# Shaping a nanobody against a bacterial toxin

A glutamate projects from a strand of the target, a bacterial toxin, and accepts hydrogen bonds from the backbone of a nanobody's CDR2 loop. Around it lie nonpolar side chains and other acidic ones.

Target sequence: MTRWDPEKNKRLKRGRGVSFEELMAAEVLVECEHPVRHNQGMLLVLLNDYVWVIPFVDDGGEMFLKTAFPSRKYTKRLLRGESL

Starting nanobody: QVQLQESGGGLVQPGGSLRLSCAASGFTVSDYQLSWVRQAPGEGREWVSYITYRLNRIYYARSVKGRFTIARDNVKNTLYLLMDSLKSDDTAVYYCARVQMDADSYEPTYHWGQGTQVTVSS

The two are predicted to dock like this:
Amino acid sequence: MTRWDPEKNKRLKRGRGVSFEELMAAEVLVECEHPVRHNQGMLLVLLNDYVWVIPFVDDGGEMFLKTAFPSRKYTKRLLRGESL
Amino acid sequence: QVQLQESGGGLVQPGGSLRLSCAASGFTVSDYQLSWVRQAPGEGREWVSYITYRLNRIYYARSVKGRFTIARDNVKNTLYLLMDSLKSDDTAVYYCARVQMDADSYEPTYHWGQGTQVTVSS
């Protein structure tokens, strides 16, 4: 189960033009965990030809999405046809 | 120590089938996103298929969708790629990979196997 702060989600949609619902429906490129803090990790997703990074924490067996920010670095890599 | 060892490659005629294996040690295959990536001569590496961990999703490149199947055997700690209806364009070295987050950069870091050669020719 995946969760997030509803007020953060509203701010994200207004400020960056994406919602957590849209991001979670997108293709997941990378799903990986923090090498030391095993209750933390990130998702990289492809939405509307742009790569978004979504840090998360594991909260009682559920993923809690903290925020989302665009990745120009990974977007450029995909545009050049580079693999992950 | 994390290790990935691919096997099962070989020479096959067009239309044939192969099963690739990736034996993992030093970690549990069900705890990480695992992927198959291939590299044809003179080309960059191309994603073939991957299986996510927490989201439990499976993805295929369009060039292989409907012909290849990724599978995970948690008892044997092994990742598989079942390849059917092989074409000459599938000729490549096939690698399995595990991905982990770099704590400082929010970048994925990869553990790669050594690769196994698949050659499709008449």

Every structure and effect here comes from computation and has no experimental confirmation. Numbering is sequential along each chain, not by an antibody scheme. Each round makes one substitution in the running best, initially the starting nanobody.

## CDR3 and CDR1

Round 1 makes Y106D in CDR3. Per the model, binding moves sharply downward relative to the running best. The tyrosine lies against target M42, V53, P55 and F69, whereas the aspartate variant cannot be placed reliably. A short, charged side chain probably suits this greasy patch poorly, and Y106 stays.

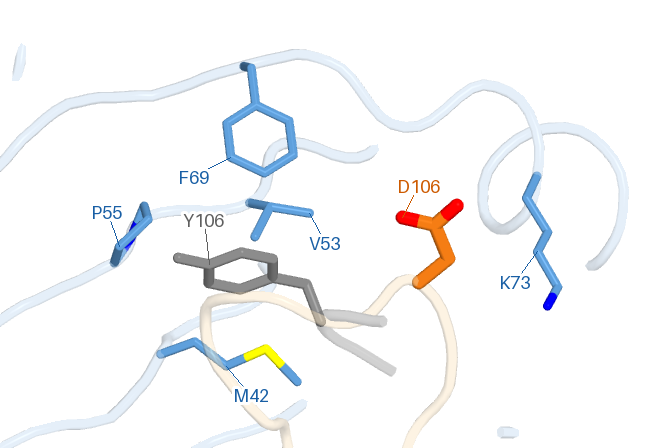
Y106D beside target M42, V53, P55 and F69, with the old side chain gray, the new one orange and target residues blue. Each close-up shows one of several predicted models, with close polar atoms joined by dashes; a bond that most other predictions lack is treated as absent in the text.

In round 2, our model suggests that P108I hinders recognition of the target. This CDR3 proline rests on target V30 and Y74. Isoleucine keeps those partners, reaches M42 and L84, and hydrogen-bonds to Y74 through its backbone, while binder M101 loses its packing against target E33. Proline's stiffness may matter more than the added contacts, and it is retained.

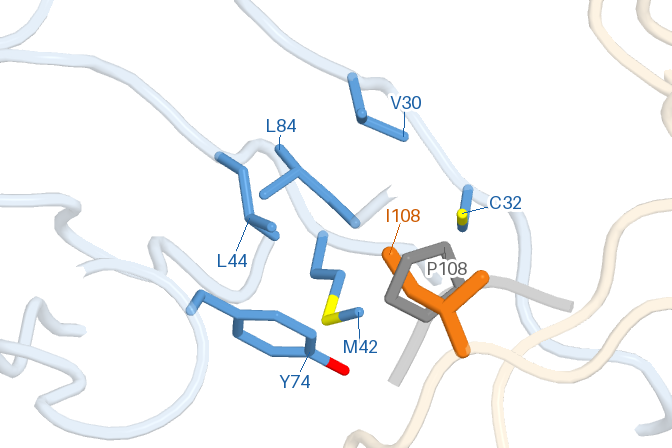
P108I among target V30, M42, Y74 and L84.

For round 3, consider Q33D in CDR1, which is predicted to worsen binding greatly. Glutamine hydrogen-bonds to the backbone of target L29 and E31 and touches V30. With aspartate, no dependable arrangement emerges. The shorter side chain cannot donate hydrogen bonds and brings negative charge near E31, either of which could explain the loss. Q33 remains.

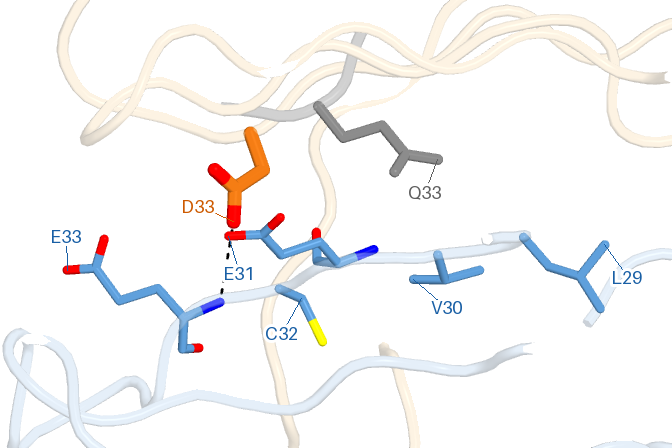
Q33D beside target L29, V30 and E31.

Following Y110M in round 4, the target is expected to be bound worse than by the running best. The CDR3 tyrosine leans on target L84, which methionine only grazes. A broad ring may cover this end of the toxin better than a flexible chain does. The starting nanobody still leads.

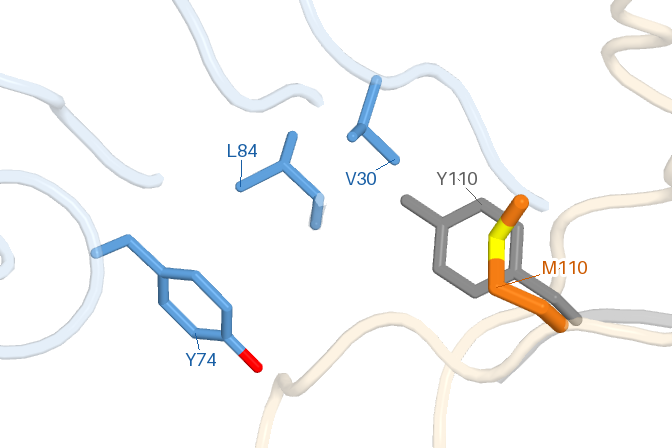
Y110M near target V30, Y74 and L84.

## CDR2 along the acidic strand

In round 5, the binder bearing Y50W is predicted to stick to the target better than the running best. Tyrosine hydrogen-bonds to target E27 and the V28 backbone while touching V28 and L29. Tryptophan keeps the backbone bond and lies against E27 and L29, where its larger ring may fit better. Farther away, binder E107 gains a salt bridge to target R77, although some other CDR3 contacts disappear. Y50W is carried forward.

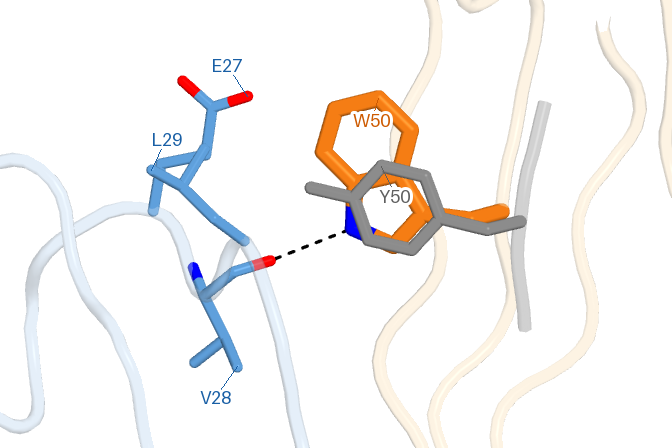
Y50W beside target E27, V28 and L29.

Round 6 makes W50H, and modelled binding falls far below the new running best. The nanobody shifts: histidine meets target V30 and E31 instead of E27 through L29, and binder Q33 loses its hydrogen bonds to the target backbone. Histidine may be too small to hold the alignment that tyrosine and tryptophan support. W50 stays.

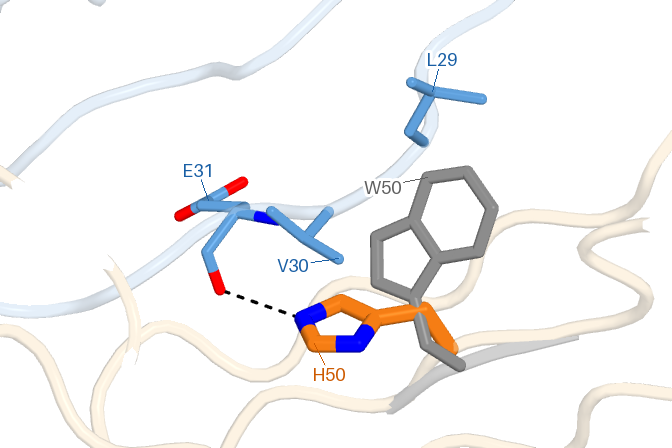
W50H with target L29, V30 and E31.

In round 7, our model suggests that Y53G severely hinders recognition. The tyrosine sits against target E31, bonds to it through its own backbone, and also hydrogen-bonds to the E33 backbone. The glycine variant has no trustworthy placement. Removing the ring probably sacrifices contact surface and loosens the loop, so Y53 is kept.

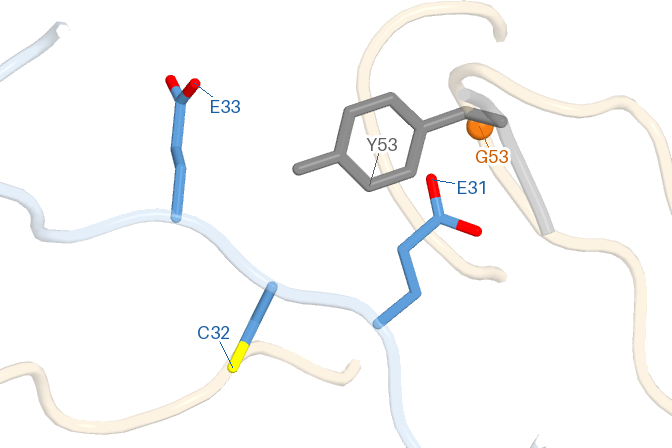
Y53G beside target E31, C32 and E33.

For round 8, consider R54T, which is computed to weaken binding greatly. Arginine forms salt bridges with target E33 and D58, lies along F56 and M63, and bonds to E31 through its backbone. Threonine merely brushes H38 and D58, apparently lacking the reach and charge for this acidic site. R54 remains.

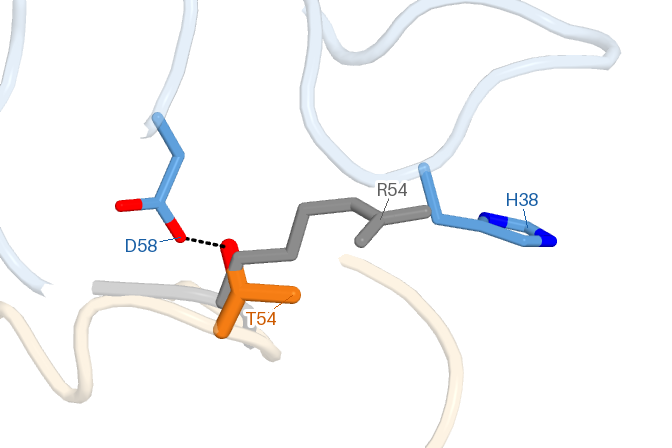
R54T near target H38 and D58.

## The CDR3 base and the CDR2 turn

Following T109D in round 9, the target is expected to be bound better than by the running best. Neither residue at this CDR3 position touches the toxin consistently. Elsewhere, binder V99 gains contact with target V30 and C32, while binder M101 loses C32. The contacts offer no clear explanation, but T109D joins Y50W in the running best.

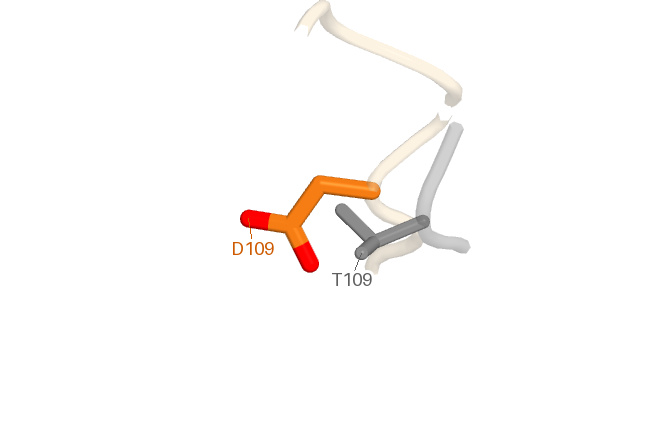
T109D, with no target residue close enough to draw.

Round 10 makes L55W in CDR2, and predicted binding moves steeply downward. Leucine nestles against target L43 and bonds to E31 through its backbone. Tryptophan gives up these interactions and meets M63 instead. The ring is probably too bulky for the leucine's niche, and L55 stays.

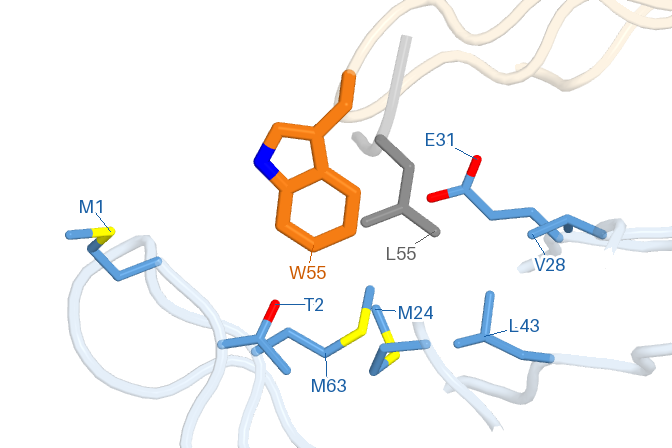
L55W among target M24, E31, L43 and M63.

In round 11, the binder bearing T52I is modelled as sticking far worse than the running best. Both side chains touch target V28 and E31, but with isoleucine, binder Q33, W50 and Y53 lose hydrogen bonds to target L29, V28 and E31, respectively. Extra bulk in CDR2 may push these neighbours out of position, so check a substitution's surroundings even when its own contacts look unchanged. T52 is retained.

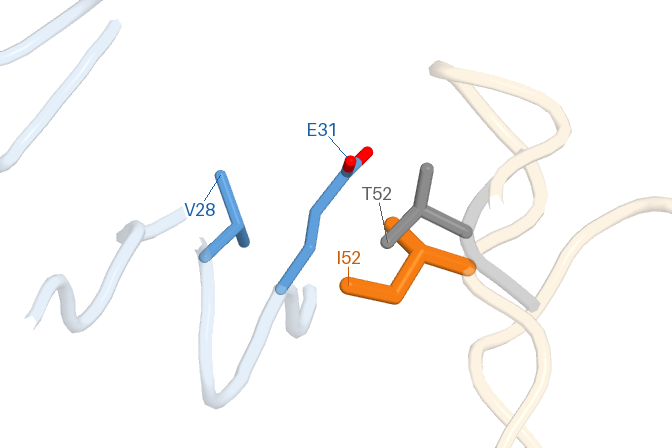
T52I beside target V28 and E31.

In round 12, our model suggests that R54K strongly impairs recognition. Arginine bridges target E33 and D58, whereas the lysine variant finds no convincing fit. Positive charge alone seems insufficient: arginine's flat, branched tip can donate hydrogen bonds over a wider span. R54 stays.

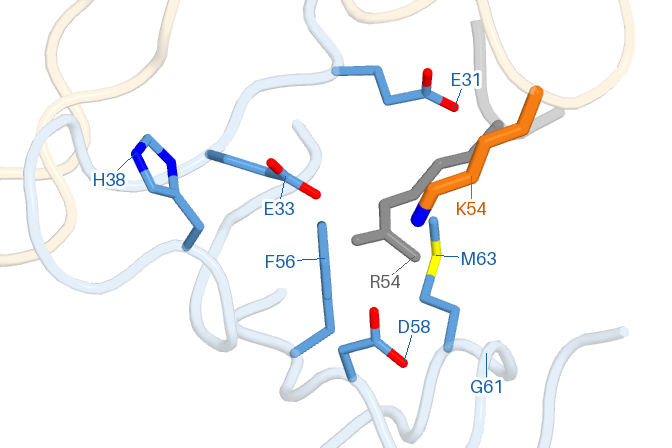
R54K among target E31, E33, F56, D58 and M63.

For round 13, consider Y53W, which is predicted to leave binding about the same. Tryptophan preserves the backbone bond to target E31 and spreads onto C32 and F56. However, tyrosine's hydrogen bond to target E33 disappears, as does binder R54's salt bridge to that residue. The gains and losses may cancel, and Y53 is kept.

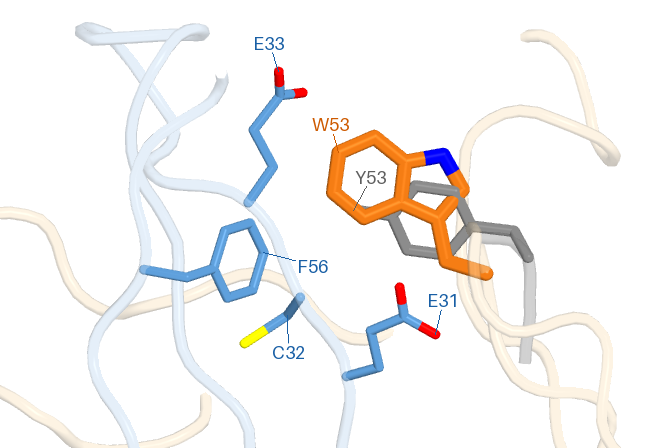
Y53W beside target E31, C32, E33 and F56.

## Around target E33 and the adjoining loop

Following D102G in round 14, the target is expected to be bound about as well as by the running best. Aspartate and glycine alike only skim target H34 and P35, suggesting that this CDR3 side chain contributes little. The substitution is not carried forward.

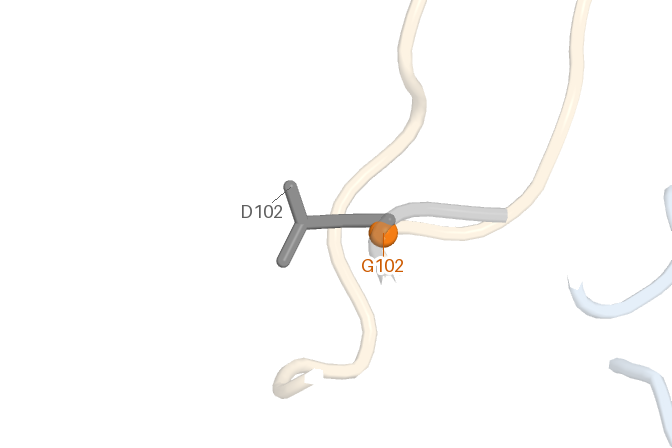
D102G, with no target residue near enough to show.

In round 15, the binder bearing Q100G is predicted to hold the target better than the running best. Glutamine makes only glancing contact with target C32, E33 and P35, and glycine only with C32. Binder R54, M101 and Y106 gain packing against target E33, C32 and H34, respectively, while binder V99 loses V30 and C32. Glycine may let CDR3 settle more comfortably. Q100G enters the running best.

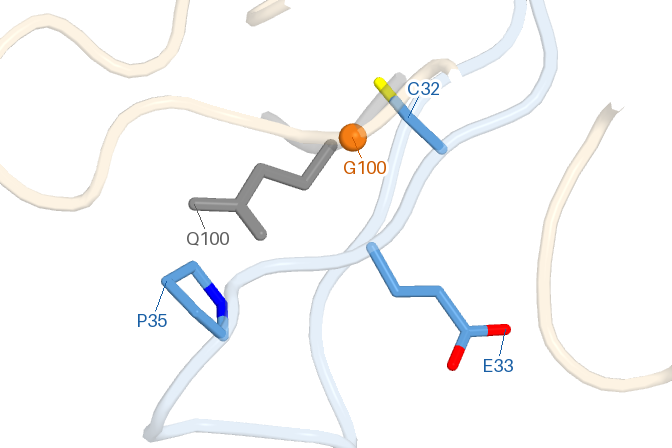
Q100G near target C32, E33 and P35.

Round 16 makes R54Y in CDR2, and computed binding drops sharply. Tyrosine touches target H38, N39 and D58 but cannot replace arginine's salt bridges, and this position's backbone bond moves from E31 to E33. Together with threonine and lysine, it suggests that the site needs both arginine's charge and its shape. R54 remains.

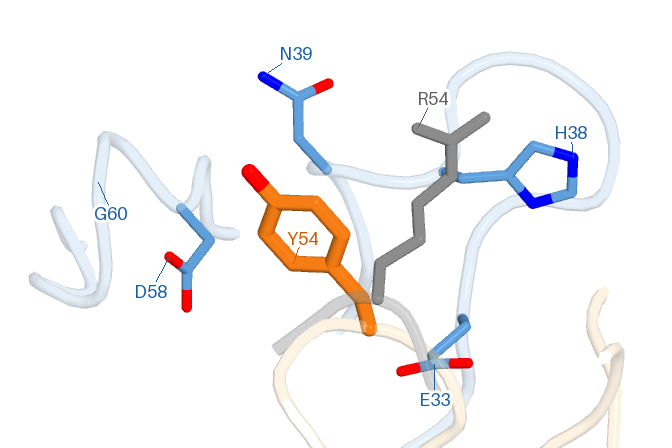
R54Y among target E33, H38, N39 and D58.

## The whole interface

The best design overall carries Y50W, Q100G and T109D. It is predicted to bind far better than the start, with a confidently modelled interface.

Final sequence: QVQLQESGGGLVQPGGSLRLSCAASGFTVSDYQLSWVRQAPGEGREWVSWITYRLNRIYYARSVKGRFTIARDNVKNTLYLLMDSLKSDDTAVYYCARVGMDADSYEPDYHWGQGTQVTVSS

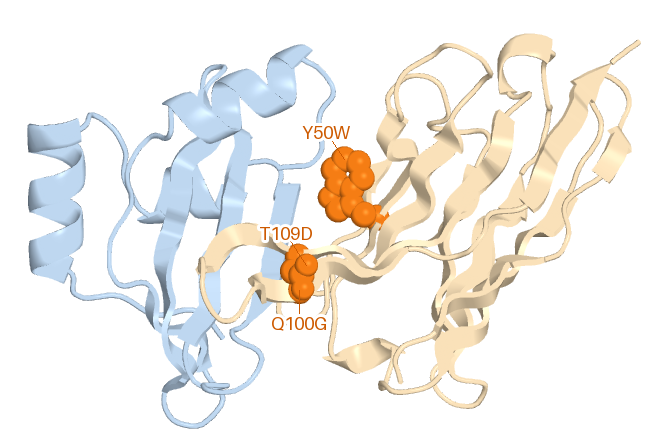
The final complex, with the target pale blue, the binder pale orange and side chains that differ from the start as orange spheres.

The predictions favor a binder whose CDR2 backbone grips target E31, with R54 reaching the acidic E33 and D58 and Q33 bonding to the target's strand backbone. Nearby on the binder, they favor a large aromatic at 50, preferably tryptophan, a compact threonine at 52, tyrosine or tryptophan at 53, and leucine at 55. In CDR3, they favor tyrosines at 106 and 110 and proline at 108, along with glycine at 100 and aspartate at 109, whose benefits appear indirect.

They disfavor aspartate at binder positions 33 and 106, added bulk at 52 and 55, a small ring at 50, glycine at 53, and every replacement tried for R54, even lysine.